User: What surface does this minibinder cover on its target, methyltransferase type 12 from Gammaproteobacteria?

Target: MARIYGDDKLKLSYDNVVKFFEDRAKKSAVVGDLSAVIYQDKNPELAINRDIIEKKLLLPKLGIDQSSIVFDAGCGTGRWAQEIIPYCGQYYGADISNGFIEIASKKFKSYKNAHFFVSPLWERKILSKGFKGICTHALSFGVMIYMNDEELKVYLDILLHLMSEKALIAFREPIGVAQRLSIIEHFSDDMEQEYNAIYRTELELLEMIDSVFNHSGFSLKESGDVHSAALSNRSDTKQKYYIYQR

Starting binder: MEELVEEVLSRRLDEVEEYLEEHGKGKTFRLSIYNLLDAESEPLVVEVDPENFKSEREEIIERFFEKFGDDLKKNGGRLPLYIYLELVERR

A model of the two together, with the target as the first chain:
């Protein structure tokens, strides 16, 4: 794995990002969601505690109820959908991975208010899916690191246009603490995976969001750290959340 | 509103039961149920195994409402849950 600091010319490969998540989806299908979550780390207690802490921090801030129309950007197999679908009015989950969406659709098949579809998040066809301008909530959790700057700008514009007049957008992202960090993993034949991500600084990320949301009525209402320093396993990146509302 | 959360909990416990029947023979697990709307709440924790789980499900649901009923009321009948199994090491 290569860590490249400050190089803004590095670009992610869309095909490699898709392949990475499709390979992850295949593994999830074999093991099962509950079992995979419990046993995916040598130290499962740490991974579970981080997940619980994140959800305890963010769920109360969302205020989901039966009137909520939720867009879950990068929904995966439904990690957050599980906590939201039973209590919201409508849920729309998008993910770039067909394999993830197949798993999520099957998992939540009995919920009439849950809708899943395959799409890159920067694909403007999302605005034609039938929920433009009505979402009360959007979740953007750990997806922006897989986007180049141009795609990220398009994605943020899509989010903006999905939202109703009064709405909340929650971001949760790893950021580069001192400077922009690009991660390039060497392709492993054994795992058939290549991990690629761009960790933007907090300043970079907020400037991009604020630039796209300019004159929209959205403003940053709350932000903070997701994990304490004691739970962090890296010093050059940090998990942050940002709550935008209008 | 208690009916919605009880239905959600029951579906999650069905998943636990399936896992225990398929993979849990001869093992004991710690089942933990967290209230996700209260950062400071302690989880409901129960030791379970495939032979006892079916007979204990009703009690687990009752204990859940005893422990989290006030939080459920406070949140308009909505209580997102975190549920997981952990293999118990023998002493």
């Amino acid at each position: 794995m290569a860590r490249i600091y400050g190089d803004d010319k590095l670009k992610l490969s869309y095909d490699n990002v898709v392949k990475f998540f499709e390979d992850r989806a295949k593994k999830s299908a074999v093991v099962g969601d509950l079992s995979a979550v419990i046993y995916q780390d040598k130290n499962p207690e740490l991974a579970i505690n981080r997940d619980i802490i994140e959800k305890k921090l963010l769920l109360p801030k969302l205020g989901i109820d039966q009137s909520s129309i939720v867009f879950d950007a990068g929904c995966g197999t439904g990690r957050w959908a599980q906590e939201i679908i039973p209590y919201c009015g409508q849920y729309y989950g998008a993910d770039i991975s067909n394999g993830f969406i197949e798993i999520a659709s099957k998992k939540f098949k009995s919920y009439k208010n849950a809708h899943f579809f395959v799409s890159p998040l920067w694909e403007r066809k999302i605005l034609s899916k039938g929920f433009k301008g009505i979402c009360t909530h959007a979740l953007s959790f750990g997806v922006m690191i897989y986007m180049n700057d141009e795609e990220l700008k398009v994605y943020l514009d899509i989010l903006l246009h999905l939202m109703s007049e009064k709405a909340l957008i929650a971001f949760r992202e790893p950021i580069g603490v001192a400077q922009r960090l690009s991660i390039i993993e060497h392709f492993s034949d054994d795992m058939e995976q290549e991990y690629n991500a761009i960790y933007r600084t907090e300043l970079e990320l907020l400037e991009m969001i604020d630039s796209v949301f300019n004159h929209s009525g959205f403003s940053l209402k709350e932000s903070g750290d997701v994990h304490s320093a004691a739970l962090s396993n890296r010093s050059d990146t940090k998990q942050k959340y940002y709550i935008y509302q209008r | 509103m208690e009916e919605l959360v009880e239905e959600v909990l029951s579906r999650r416990l069905d998943e636990v039961e399936e896992y225990l029947e398929e993979h849990g023979k001869g093992k004991t697990f710690r089942l933990s149920i967290y209230n996700l709307l209260d950062a400071e709440s302690e989880p409901l924790v129960v030791e379970v195994d495939p032979e006892n789980f079916k007979s204990e499900r009703e009690e687990i649901i009752e204990r859940f409402f005893e422990k989290f009923g006030d939080d459920l009321k406070k949140n308009g009948g909505r209580l997102p849950l975190y549920i997981y199994l952990e293999l118990v090491e023998r002493r």

Expert: It covers helices and neighboring loops where hydrophobic side chains lie among charged ones. All structures and changes in binding described here are computed predictions, with no measurement to confirm them.

User: Each variant edits the best design so far. How does the binder fare with p.Ala39Tyr + p.Gly77Ile?

Expert: These loop residues graze target Lys56 and Tyr87, respectively. The pair is expected to hurt. Tyr39 gains contacts with target Ile53 and Lys56, but binder Leu4 loses target Tyr87, which may outweigh the gain.

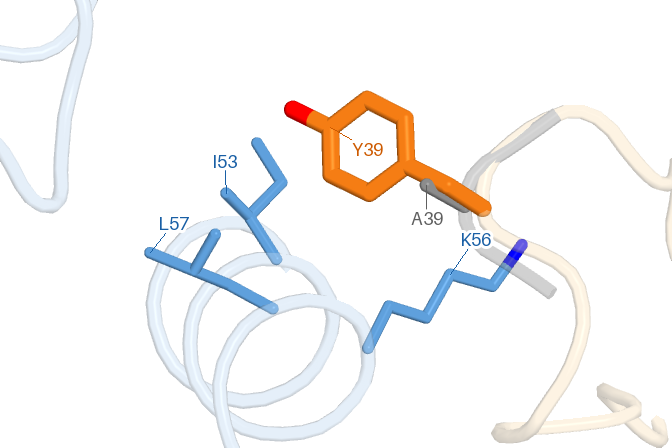
The p.Ala39Tyr edit, old side chain gray and new orange, with target Ile53 and Lys56 in blue. These views use one predicted model apiece and draw its polar contacts as dashes; the discussion ignores those that don't recur across predictions.

User: What about p.Leu36His?

Expert: This loop leucine rests against target Lys55, Leu59 and Glu83. The calculation strongly disfavors histidine and yields no reliable pose. A polar ring probably suits Leu59 and the neighboring side-chain carbons poorly.

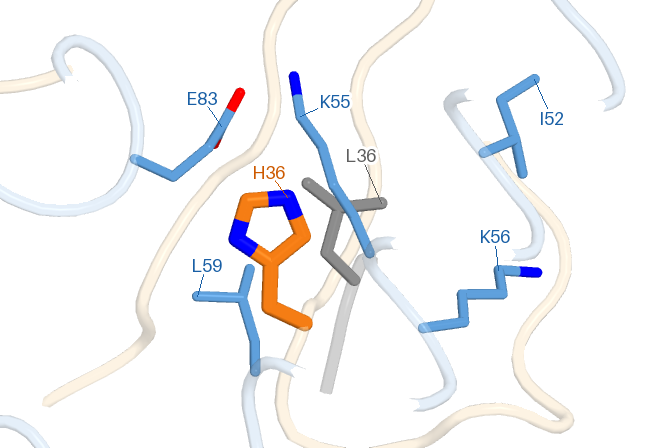
The p.Leu36His edit beside target Lys55, Leu59 and Glu83.

User: And p.Ser41Asp + p.Leu79Arg?

Expert: Both sit in loops, making backbone hydrogen bonds to target Lys56 and Tyr87, respectively. The variant is disfavored, and its placement is uncertain. The new charges might unsettle those loops.

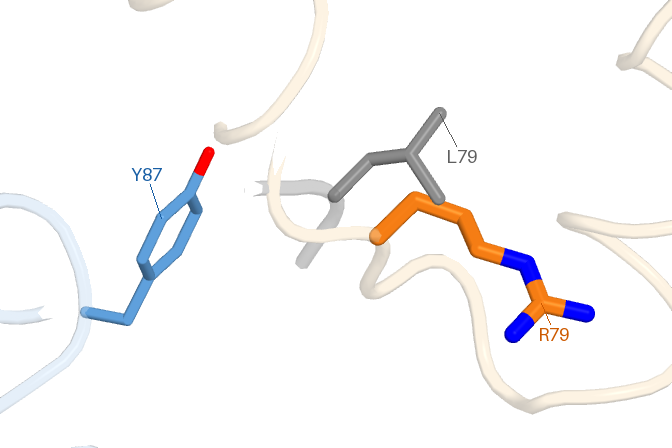
The p.Leu79Arg edit near target Tyr87.

User: What does p.Leu36Glu + p.Leu81Lys do?

Expert: Binder Leu36 covers the target's Leu59 patch, while strand residue Leu81 skims target Glu83. This is expected to hurt badly, and no dependable complex emerges. Burying charge in place of leucine is a plausible cost.

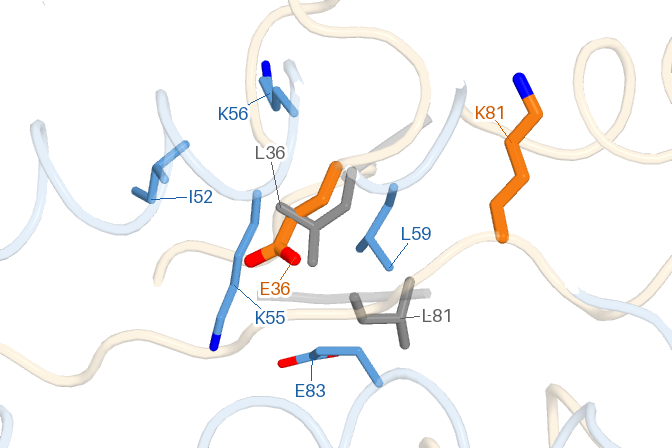
The p.Leu36Glu + p.Leu81Lys variant overlaid on the earlier pose, with target Leu59 and Glu83.

User: How about p.Tyr34Arg + p.Leu36Phe?

Expert: Strand residue Tyr34 lies against target Ile52 and Lys56, beside the patch under binder Leu36. The pair is heavily disfavored, with no trustworthy pose. Phenylalanine may be too bulky, or the tyrosine's packing may be missed.

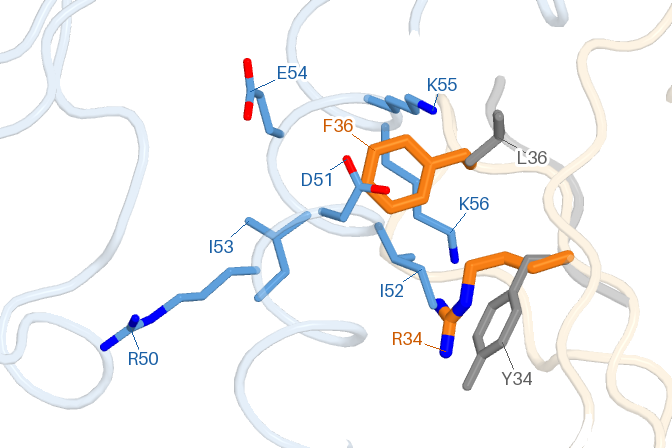
The p.Tyr34Arg + p.Leu36Phe variant overlaid on the earlier pose, with target Ile52, Lys55 and Lys56.

User: And p.Asn35Asp?

Expert: This strand asparagine only brushes target Lys56. The calculation favors aspartate, which is carried forward. Contact stays marginal and doesn't explain the gain, though longer-range attraction to the lysine could contribute.

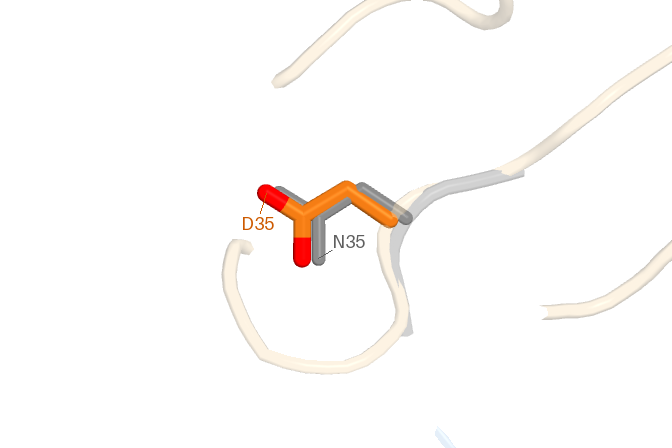
The p.Asn35Asp edit, with no target residue close enough to draw.

User: What happens with p.Leu81Tyr + p.Tyr84Ser?

Expert: On the third strand, Leu81 grazes target Glu83 and Tyr84 leans on target Ile48. The edits are expected to hurt greatly, and the binder cannot be placed reliably. Serine may leave Ile48 uncovered, or the new tyrosine may crowd its surroundings.

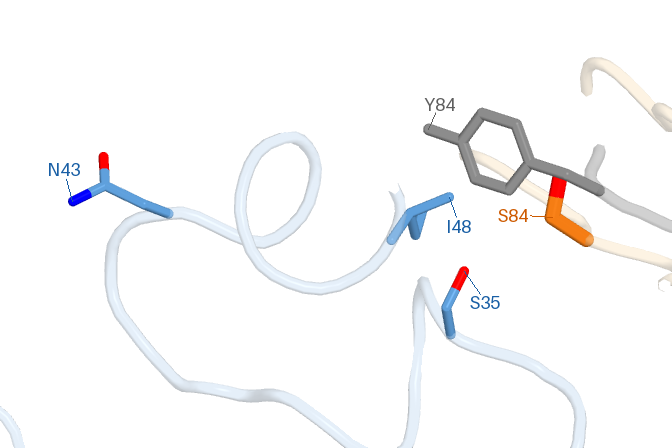
The p.Tyr84Ser edit with target Ser35, Asn43 and Ile48.

User: What about p.Asp38Trp?

Expert: This loop aspartate makes a backbone hydrogen bond to target Lys56. Tryptophan is disfavored. It hardly reaches the lysine, although binder Ala39 picks up a backbone bond there. A small acidic residue probably suits this loop better.

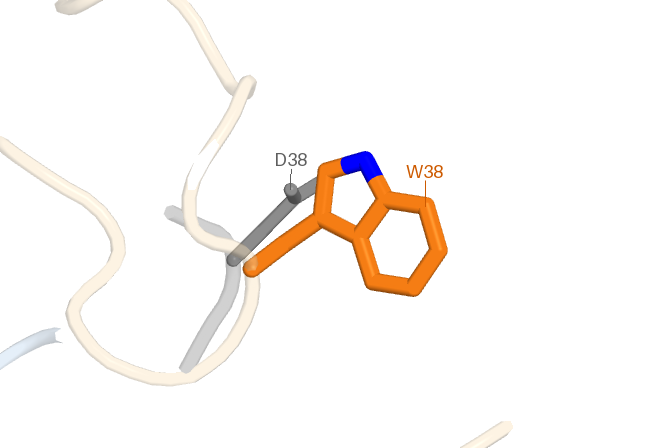
The p.Asp38Trp edit, with no target residue within drawing range.

User: And p.Leu81Met + p.Val88Glu?

Expert: Leu81 has only glancing contact with target Glu83, and loop residue Val88 has no lasting target partner. Together the edits are expected to help, so both stay. Met81 lightly touches target Glu83 and Tyr87, while binder Pro80 loses its packing on target Leu59. These contacts don't explain the improvement.

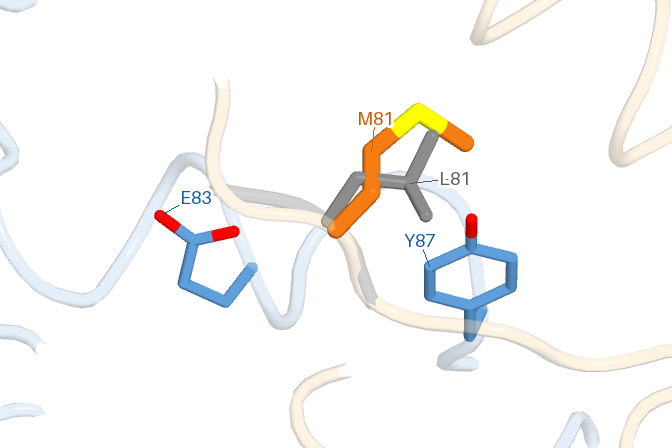
The p.Leu81Met edit beside target Glu83 and Tyr87.

User: How does p.Ala39Gln + p.Tyr82Arg fare?

Expert: Ala39 skims target Lys56. Strand residue Tyr82 nestles against target Ile48, Asp51, Ile52 and Lys55, hydrogen-bonding to Asp51. The calculation disfavors the pair. Gln39 packs against Lys56, and Arg82 forms salt bridges with target Asp51 and Glu83. However, arginine keeps only Ile52 of the ring's packing partners and brings positive charge near Lys55, which may cost more than the bridges return.

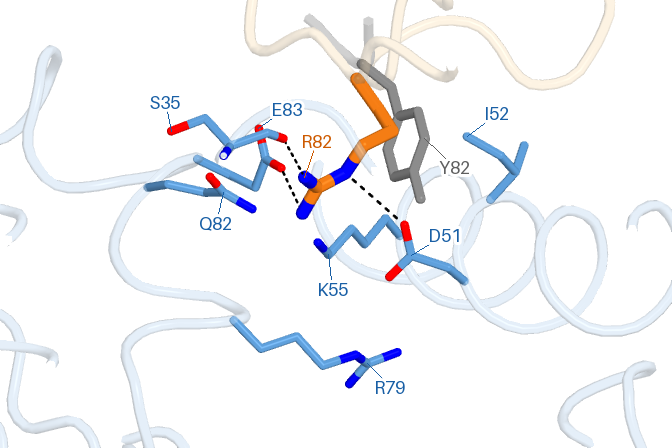
The p.Tyr82Arg edit among target Asp51, Ile52, Lys55 and Glu83.

User: What about p.Tyr19Lys + p.Tyr82Gln?

Expert: Tyr19, on the first helix, brushes target Leu34, while Tyr82 spans the target helix around Ile52. This variant is expected to hurt. Lys19 settles against Leu34. Binder Gln82 retains Ile52 and hydrogen-bonds to target Lys55 and Gln82, but loses Ile48 and Asp51. Again, polar bonds seem a poor substitute for the ring.

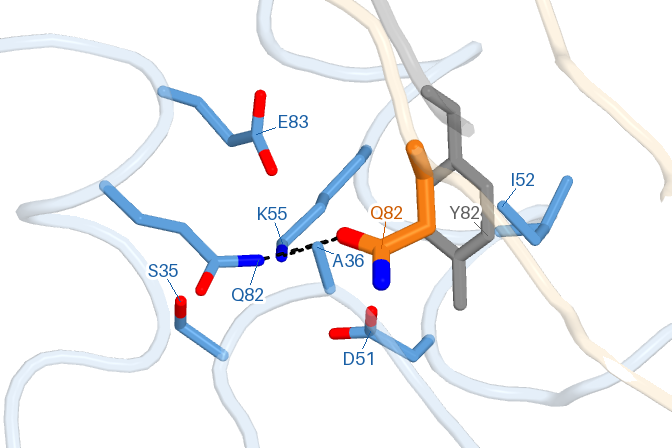
The p.Tyr82Gln edit among target Ile52, Lys55 and Gln82.

User: And p.Leu72Val + p.Glu86Lys?

Expert: Leu72, on the second helix, has no persistent target contact; strand residue Glu86 sits near the like charge of target Glu45. The pair is favored and joins the best design so far. Lys86 forms a salt bridge with Glu45, and binder Val8 and Pro80 gain packing on target Tyr87 and Leu59, respectively. Turning repulsion into attraction is a likely reason, though Val72, still outside the interface, could contribute.

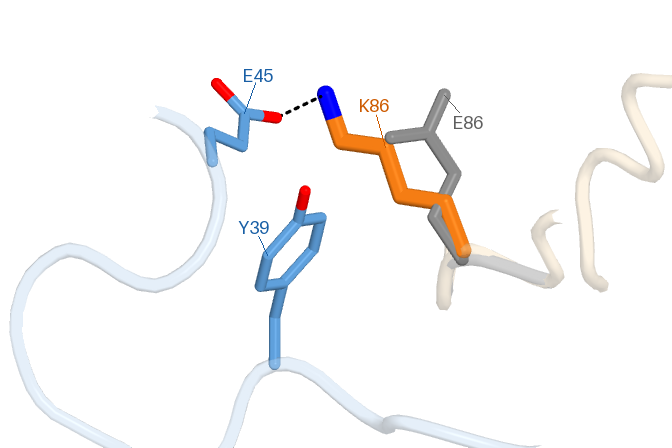
The p.Glu86Lys edit with target Tyr39 and Glu45.

User: What does p.Glu66Arg + p.Pro80Leu do?

Expert: Helix residue Glu66 lacks a steady target partner, while loop residue Pro80 rests on target Leu59 and Tyr87. The calculation strongly disfavors this variant. Arg66 gains no partner and Leu80 keeps both, but binder Leu36 and Leu37 lose Leu59, and binder Arg78 loses target Asp65. Proline may hold a loop shape that lets nearby residues pack.

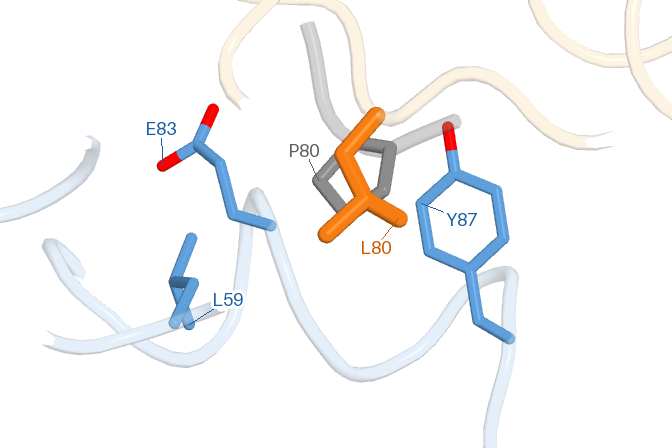
The p.Pro80Leu edit beside target Leu59 and Tyr87.

User: And p.Arg12His + p.Pro80Gly?

Expert: Arg12, on the first helix, lies against target Gln82, and Pro80 against target Leu59 and Tyr87. The edits are expected to hurt. His12 makes no lasting contact and Gly80 merely grazes Leu59, so lost packing at either site could be responsible.

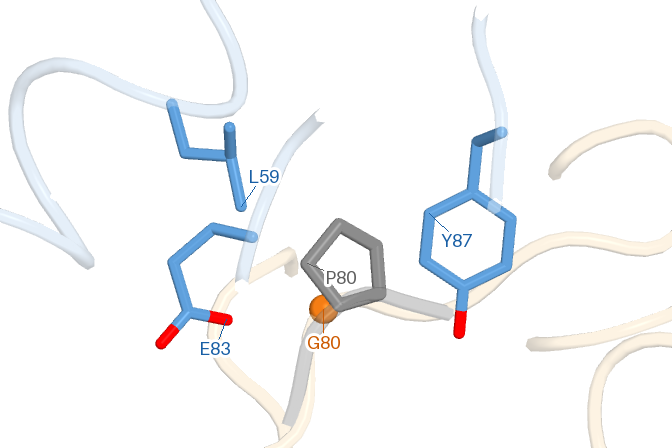
The p.Pro80Gly edit beside target Leu59 and Tyr87.

User: How about p.Leu36Tyr + p.Leu85Val?

Expert: Leu36 meets target Lys55, Leu59 and Glu83, and strand residue Leu85 meets target Ile38. The pair is sharply disfavored, leaving the pose unresolved. That fits a need for leucine's shape at binder position 36, although the shorter Val85 may share the blame.

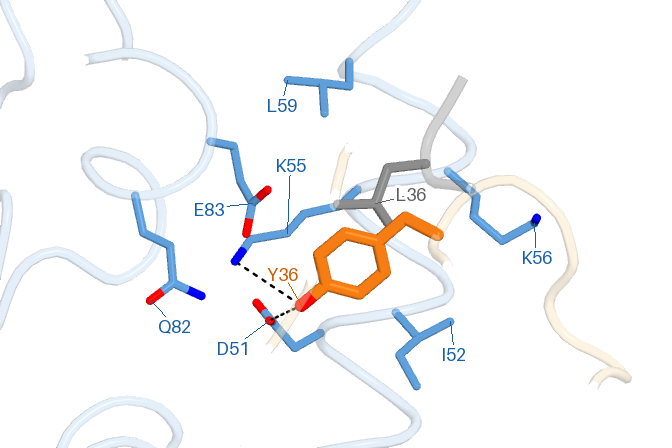
The p.Leu36Tyr edit among target Lys55, Leu59 and Glu83.

User: What about p.Arg12Asn?

Expert: The arginine packs against target Gln82. Asparagine is expected to hurt severely, and no convincing pose results. Lost reach may matter, but the histidine variant also lost that contact and suffered less, so the size of the penalty is unexplained.

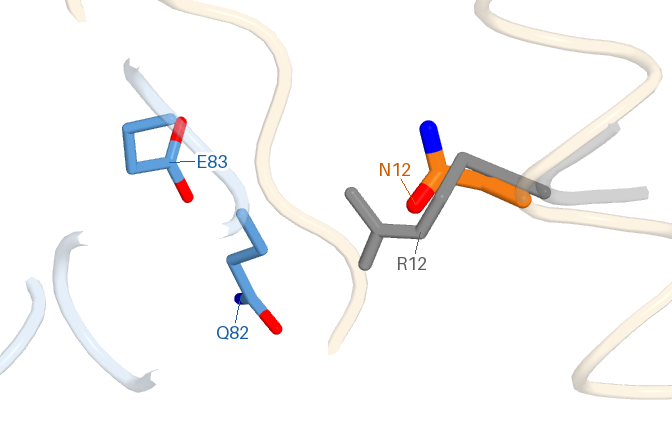
The p.Arg12Asn edit near target Gln82 and Glu83.

User: And p.Glu15Asp + p.Lys86Met?

Expert: Helix residue Glu15 hydrogen-bonds to target Ser35, and Lys86 pairs with target Glu45. The calculation heavily disfavors the edits and cannot settle on a placement. Methionine cannot form the salt bridge, and aspartate may fall short of the serine.

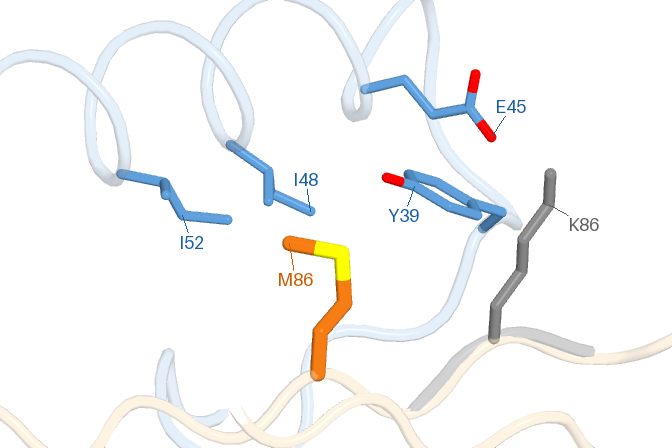
The p.Lys86Met edit overlaid on the earlier pose, with target Tyr39, Glu45 and Ile48.

User: How does p.Leu4Phe + p.Asp38Glu fare?

Expert: Helix residue Leu4 leans on target Tyr87, and Asp38 makes its backbone bond to target Lys56. The variant is disfavored. Both interactions survive, so the contacts offer no explanation.

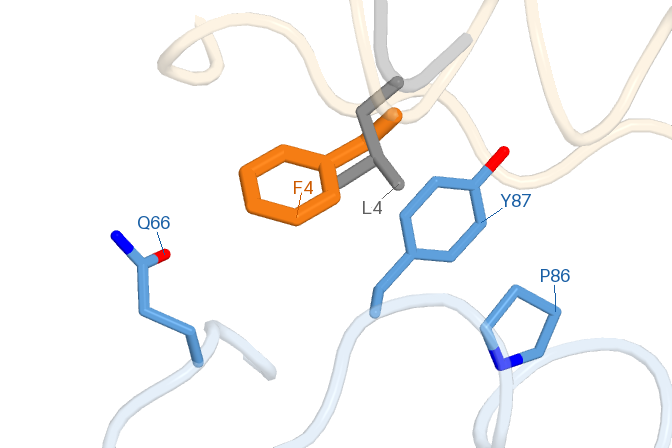
The p.Leu4Phe edit with target Gln66, Pro86 and Tyr87.

User: Which design comes out best overall?

Expert: The one carrying p.Asn35Asp + p.Leu72Val + p.Leu81Met + p.Glu86Lys + p.Val88Glu. The calculation strongly favors it over the start and models its interface with confidence.

Final binder: MEELVEEVLSRRLDEVEEYLEEHGKGKTFRLSIYDLLDAESEPLVVEVDPENFKSEREEIIERFFEKFGDDVKKNGGRLPMYIYLKLEERR

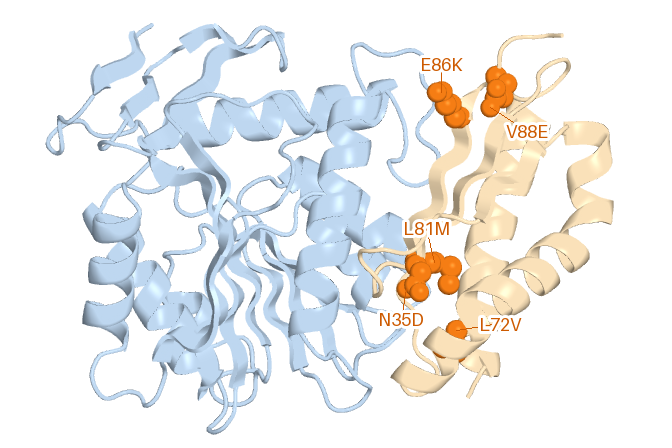
The final complex, target pale blue and binder pale orange, with side chains that differ from the start as orange spheres.

User: What does this target want from a binder?

Expert: The predictions favor closely fitted hydrophobic packing: binder Leu36 and Pro80 over target Leu59, and tyrosines at binder positions 34, 82 and 84 along the target helix bearing Ile48 and Ile52. Around that center, they favor a long arginine at binder position 12, aspartates at 35 and 38 near target Lys56, and lysine at 86 opposite target Glu45. Single edits support the choices at 12, 35, 36 and 38; the rest are inferred from pairs.

They argue against polar or aromatic replacements for Leu36, giving up Pro80, and trading tyrosine packing for extra polar bonds.